User: The target is a phytase-like domain-containing protein from Pseudomonas sp. SDI.

Target sequence: MGYHEGPALGRGGMSVVSESDSYRYNVFRADDPTQLVGRMEGDGFVRSPENKILYRVNREGFSTKLGKMVGFTRDAGRDGATIVDEHGKALFSVIRV

Starting minibinder: GALEREAEETLQEALEFVPDDLVIEYYRKVDAAKRGSRRALLEAMLEMSEKIIRAMEANRSPEGYGKRMRTLRRAEEVRDELRRELA

Here is the predicted structure of the unmutated complex.
């Protein structure tokens, strides 16, 4: 679990491109890249295809809407990231649309 | 401080009982206010506590009634503490 004060997942690039770099991402199961879990529209939430909140996206990763951590961001960049559990097992793949 | 932590814990627990659009508003406003002054944070939390309380009062679900009512009482206590601090 360790990422620096760098770009947050779903916020686009770092300090350089704040308002024009809100990218959209698809969120897939890590164990099945054909299974779409939800989407990120850059507002800090992962929503199901039915537009219901699944997770909040914060600096550390994904939490429930109540704030309990579900998984942690690894390898974050403009094109996506991996979300892992507390043991480092991949839970989700986040891929830029 | 202690009030900010108590308010955050209580209001986040209350989010279980409110519509998703209010969950979104809560985090947007509170996260933005955390980047400002303590007073800005307390003001955002007070505003959101009032909206959350109204939404909980409007919730008519029989499931979770006891937990919802206990959480509502704690949210009201937090709102009152925030009002006193900002007075």
């Amino acid at each position: 679990m360790g990422y620096h004060e760098g770009p947050a997942l779903g916020r686009g690039g770092m300090s350089v491109v704040s308002e024009s770099d809100s990218y959209r991402y698809n969120v897939f199961r890590a164990d099945d890249p054909t299974q779409l879990v939800g989407r990120m529209e850059g507002d800090g939430f992962v929503r199901s295809p039915e537009n219901k909140i699944l997770y909040r996206v914060n600096r550390e990763g994904f939490s429930t809407k109540l704030g309990k951590m579900v998984g942690f961001t690894r390898d974050a960049g403009r094109d996506g990231a991996t979300i892992v559990d507390e043991h480092g097992k991949a839970l989700f793949s986040v891929i830029r649309v | 401080g202690a009030l900010e932590r108590e308010a955050e814990e209580t209001l986040q627990e209350a989010l279980e009982f409110v519509p998703d659009d209010l969950v979104i508003e809560y985090y947007r406003k509170v996260d933005a206010a955390k980047r400002g002054s303590r007073r800005a944070l307390l003001e955002a939390m007070l505003e959101m506590s009032e909206k959350i309380i109204r939404a909980m009062e409007a919730n008519r679900s029989p499931e979770g009634y006891g937990k919802r009512m206990r959480t509502l009482r704690r949210a009201e206590e937090v709102r009152d503490e925030l009002r006193r601090e900002l007075a």

All structures and changes in binding here are computed predictions, unconfirmed by measurement.

What does D20Y/I24Y do in the binder's second helix?

Expert: Binder Asp20 forms salt bridges with target Lys52 and Lys65, and both touches Ile53 and hydrogen-bonds to its backbone. Binder Ile24 rests against target Phe45 and Ile53. The mutant is a poorer predicted binder, with no reliable binding pose. Lost charge or added bulk could be responsible, but the two mutations cannot be separated.

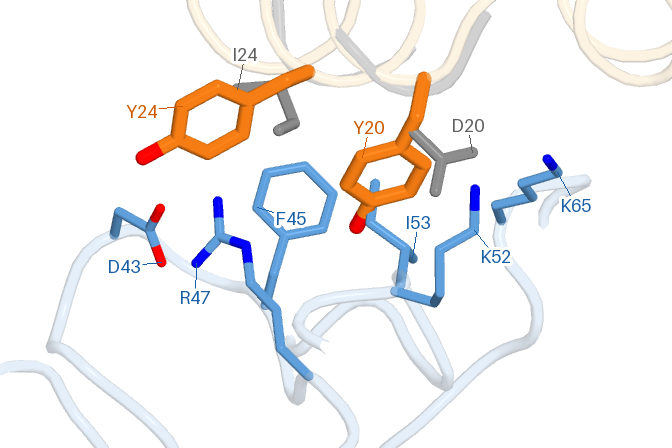
D20Y/I24Y overlaid on the baseline pose, with old side chains gray, new ones orange and target residues, including Phe45, Ile53 and Lys65, blue. The close-ups each come from a single predicted structure, whose polar contacts are dashed; the text counts only contacts that most of the models share.

User: What about L15E in the first helix?

Expert: Binder Leu15 only grazes target Lys65 and Leu66. Computed binding goes down. The mutant cannot be placed with confidence, so contacts offer no explanation.

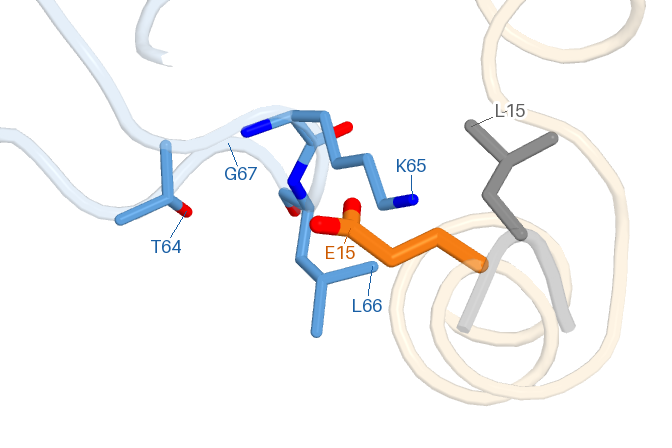
L15E overlaid on the baseline pose, near target Thr64, Lys65 and Leu66.

User: And I24A?

Expert: This shortens the side chain lying against target Phe45 and Ile53. The mutant ranks better and becomes the baseline. Ala24 keeps the Phe45 contact and gives up Ile53, suggesting that branched isoleucine fits this spot awkwardly.

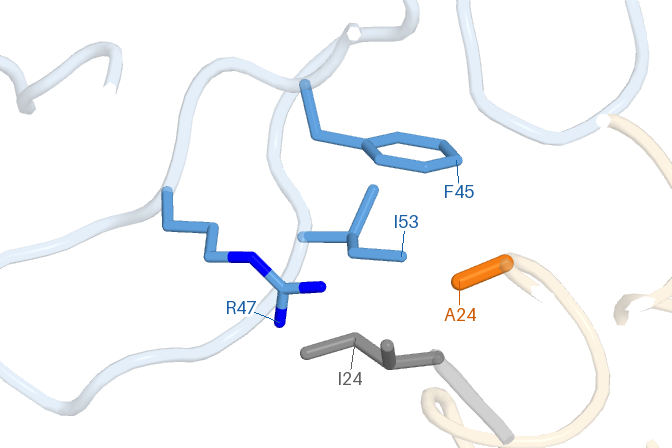
I24A beside target Phe45, Arg47 and Ile53.

User: How does Q12H/A40E fare?

Expert: Binder Gln12, in the first helix, hydrogen-bonds to the backbone of target Leu66, while Ala40, in the third, has no lasting target contact. The pair is predicted to be deleterious. His12 keeps the hydrogen bond and Glu40 gains no partner, leaving the cause unclear.

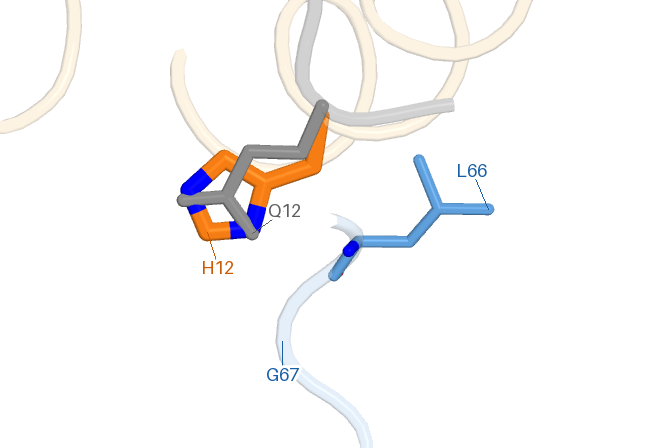
Q12H beside target Leu66 and Gly67.

User: What happens with E16D?

Expert: Glu16, in the binder's first helix, leans on target Leu66. The mutation is predicted to diminish binding. Asp16 still touches Leu66, though perhaps less snugly with one methylene fewer.

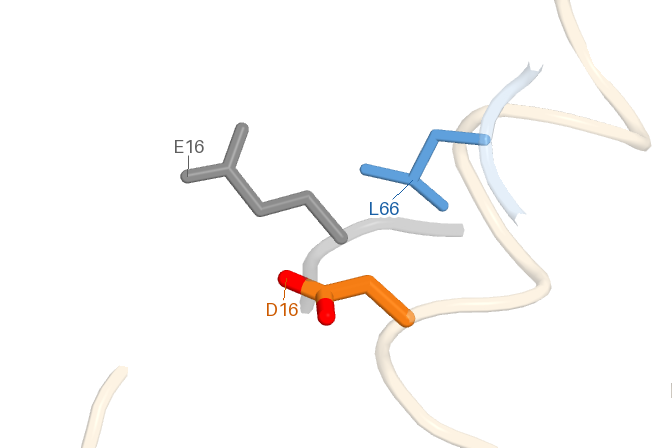
E16D beside target Leu66.

User: What about D20Q/D31Q, both in the second helix?

Expert: In this baseline, binder Asp20 engages target Ile53 and Lys65, and binder Asp31 forms a salt bridge with target Arg56. The mutant ranks far worse and has no dependable pose. Glutamine can hydrogen-bond but is uncharged, so losing one or both salt bridges is a plausible cause.

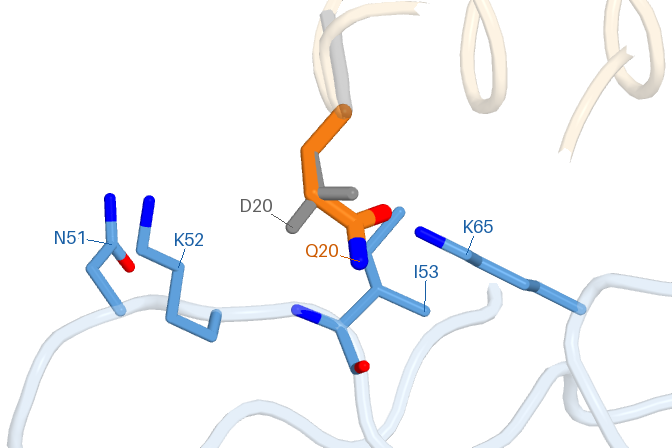
D20Q overlaid on the baseline pose, near target Lys52, Ile53 and Lys65.

User: And K34R?

Expert: Lys34, in the binder's second helix, just brushes target Met1. The swap is predicted to be neutral and is not kept. Arg34 makes no persistent target contact, as suits a peripheral position.

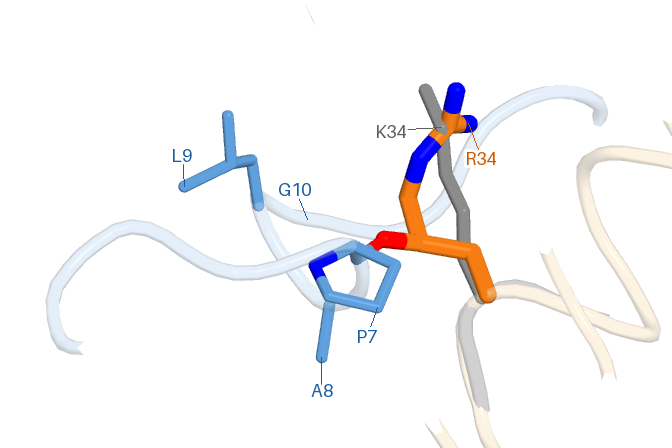
K34R with the baseline binder overlaid on the mutant's pose, near target Pro7, Ala8, Leu9 and Gly10.

User: What does Y27W do?

Expert: Tyr27, in the binder's second helix, lies against target Phe45, Arg56 and Lys65 and hydrogen-bonds to the Lys65 backbone. Computed binding goes up, and Y27W joins the baseline. Trp27 retains that bond and the packing with Phe45 and Arg56, and now rests on target Gly67 in place of Lys65. The broader ring probably covers this patch better, outweighing the loss of binder Gln12's hydrogen bond to target Leu66.

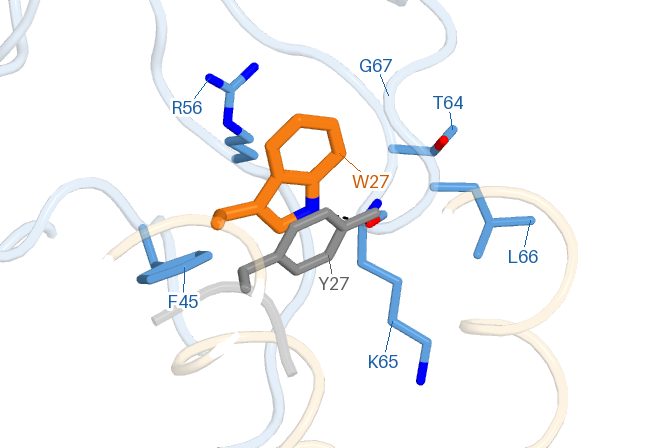
Y27W among target Phe45, Arg56, Lys65 and Gly67.

User: How about D31F?

Expert: This replaces the acid paired with target Arg56. The mutant is a far poorer predicted binder. Phe31 hardly reaches the arginine, so an aromatic ring seems no substitute for the salt bridge.

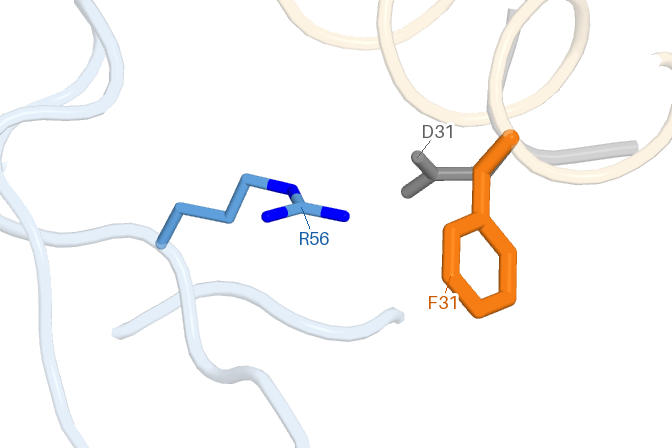
D31F beside target Arg56.

User: What comes of D20S/A24G?

Expert: Binder Asp20 holds target Ile53 and Lys65, and binder Ala24 touches target Phe45. Computed binding goes down sharply, and no trustworthy pose emerges. Serine lacks the charge, while glycine removes a packing methyl group and tends to loosen helices. Either could contribute.

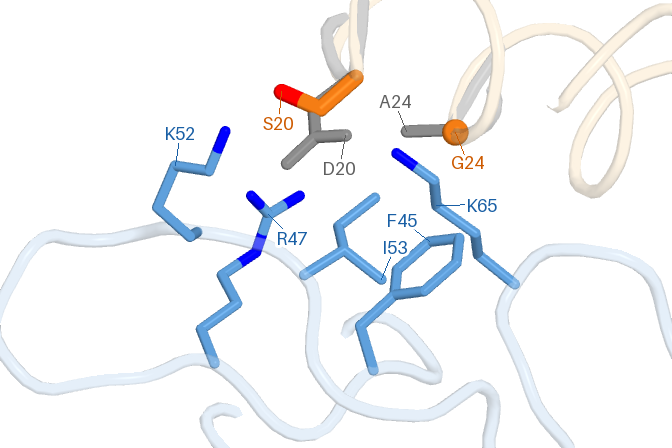
D20S/A24G overlaid on the baseline pose, near target Phe45, Ile53 and Lys65.

User: And L15E/E76K?

Expert: Binder Leu15 skims target Lys65 and Leu66, and Glu76, in the binder's fourth helix, has no stable target contact. The pair is predicted to boost binding, and both mutations enter the baseline.

Glu15 hydrogen-bonds to target Thr64 and the Leu66 backbone and packs against Leu66, while Lys76 finds no steady partner. Binder Gln12 regains its bond to Leu66 and also packs there, the backbone of binder Val18 bonds to target Lys65, and binder Glu16 leaves Leu66.

This network may explain the gain. However, L15E alone ranks worse in the starting design, so its effect may depend on Ala24, Trp27 or Lys76, and neither mutation can take sole credit.

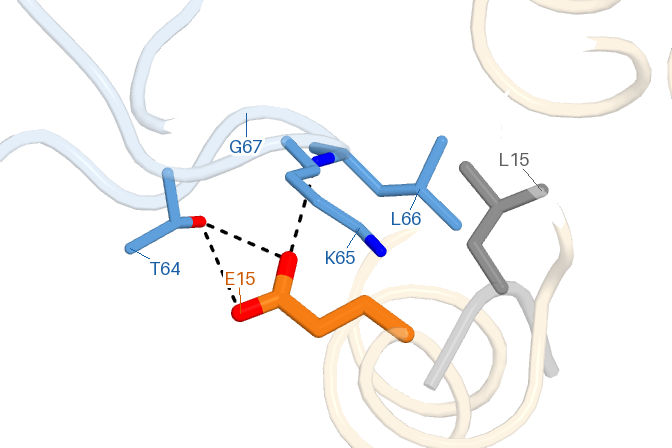
L15E beside target Thr64, Lys65 and Leu66.

User: What does D20K do?

Expert: It reverses the charge of the residue that bonds to target Ile53 and pairs with Lys65. The mutant ranks far worse, without a reliable pose. Lysine probably repels Lys65, and it cannot accept a hydrogen bond from the backbone as aspartate can.

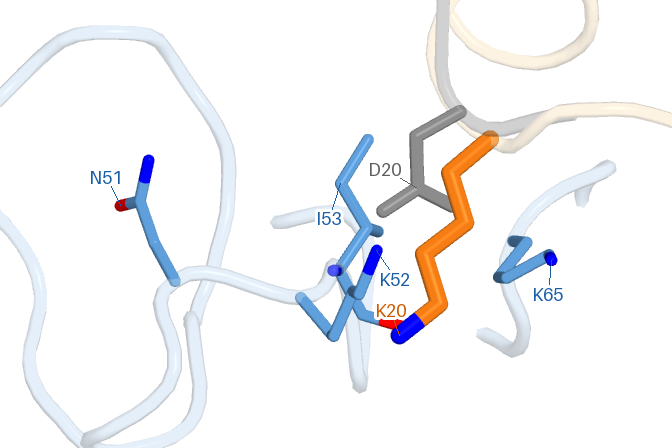
D20K overlaid on the baseline pose, near target Lys52, Ile53 and Lys65.

User: How does E15S compare?

Expert: Binder Glu15 links target Thr64 and Leu66. The mutation is predicted to be strongly deleterious, and the binder's placement becomes uncertain. Serine is likely too short to reach both partners.

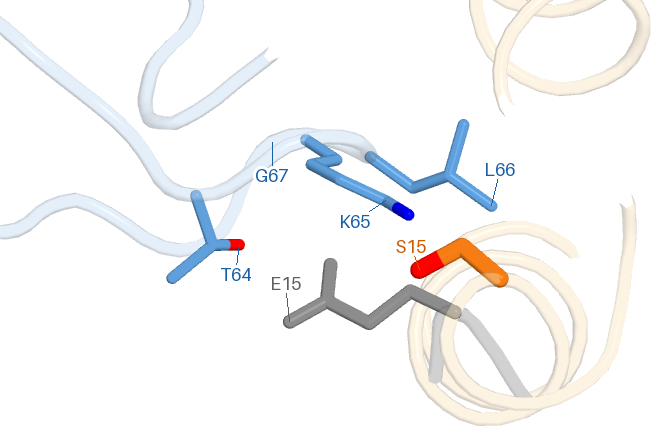
E15S overlaid on the baseline pose, near target Thr64 and Leu66.

User: What about Q12F?

Expert: Binder Gln12 bonds to the target's Leu66 backbone and lies against Leu66 and Lys68. Computed binding goes down steeply, with no convincing pose. A phenyl ring cannot make that hydrogen bond and may crowd the target loop.

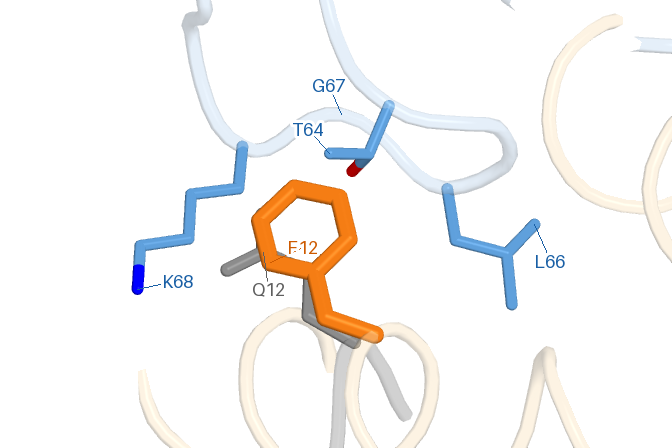
Q12F overlaid on the baseline pose, near target Leu66, Gly67 and Lys68.

User: And A24E?

Expert: Binder Ala24 contacts only target Phe45. The mutation is predicted to be beneficial and is carried forward. Glu24 still touches Phe45 and adds a salt bridge to target Arg47. Binder Gln12 and Glu15 also gain packing against target Gly67 and Thr64, respectively. Small size is apparently not the requirement here, since glutamate's flexible stem can lie along the ring while its tip reaches the charge.

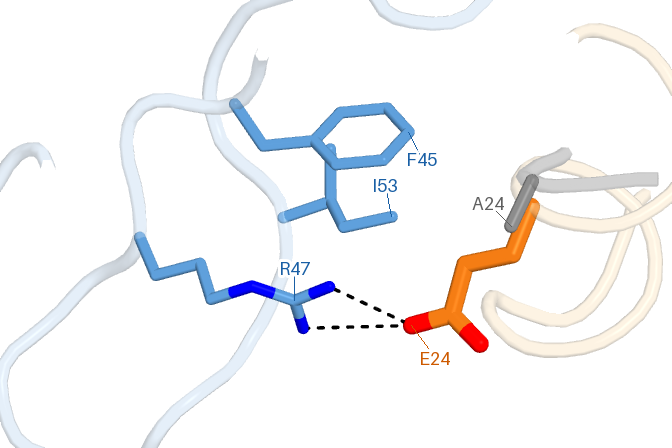
A24E beside target Phe45, Arg47 and Ile53.

User: What happens with E15M/V23A?

Expert: Binder Glu15 bonds to and packs against target Thr64 and Leu66. Val23, in the binder's second helix, nestles among target Phe45, Ile53, Lys65 and Leu66. The mutant is a much poorer predicted binder and lacks a credible pose. Methionine cannot reproduce the carboxylate's hydrogen bonds and alanine may leave a cavity, but their separate effects are unknown.

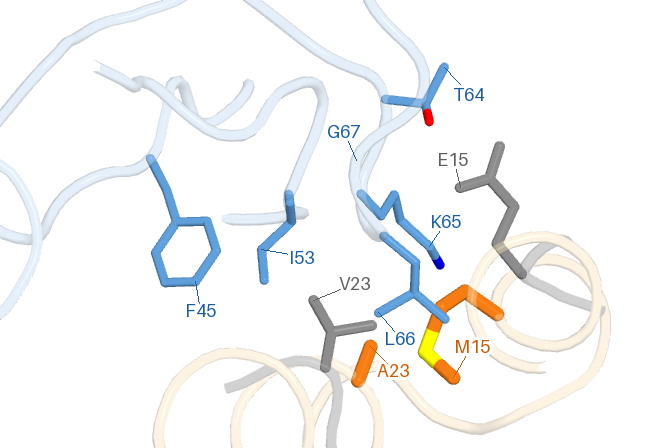
E15M/V23A overlaid on the baseline pose, near target Phe45, Ile53, Thr64 and Leu66.

User: Which design ranks best overall?

Expert: The one carrying L15E/I24E/Y27W/E76K, a far better predicted binder than the starting design.

Its sequence: GALEREAEETLQEAEEFVPDDLVEEYWRKVDAAKRGSRRALLEAMLEMSEKIIRAMEANRSPEGYGKRMRTLRRAKEVRDELRRELA

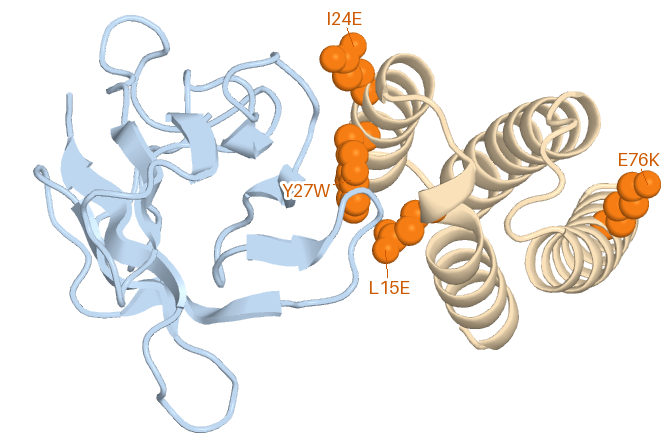
The whole final complex, with the target pale blue, the binder pale orange and side chains that differ from the start as orange spheres.

User: What does this target want from a binder?

Expert: The predictions favor acids along the binder's second helix facing the target's basic residues: Asp20 with Lys65 and the Ile53 backbone, Glu24 with Arg47, and Asp31 with Arg56. Between them, they favor hydrophobic packing, with binder Val23 and a broad Trp27 ring covering target Phase-adjacent surface at Phe45 and Leu66, and binder Tyr26 also meeting Leu66. From the first helix, they favor the long polar side chains of Gln12 and Glu15, which hydrogen-bond along the target's Thr64 to Leu66 stretch, though Glu15 is favored only alongside the other kept mutations.

They disfavor removing the acid at binder position 20 or 31, placing phenylalanine at 12, and shortening Glu15. Trimming Val23 or putting glycine or tyrosine at 24 also looks unfavorable, though that rests only on double mutants.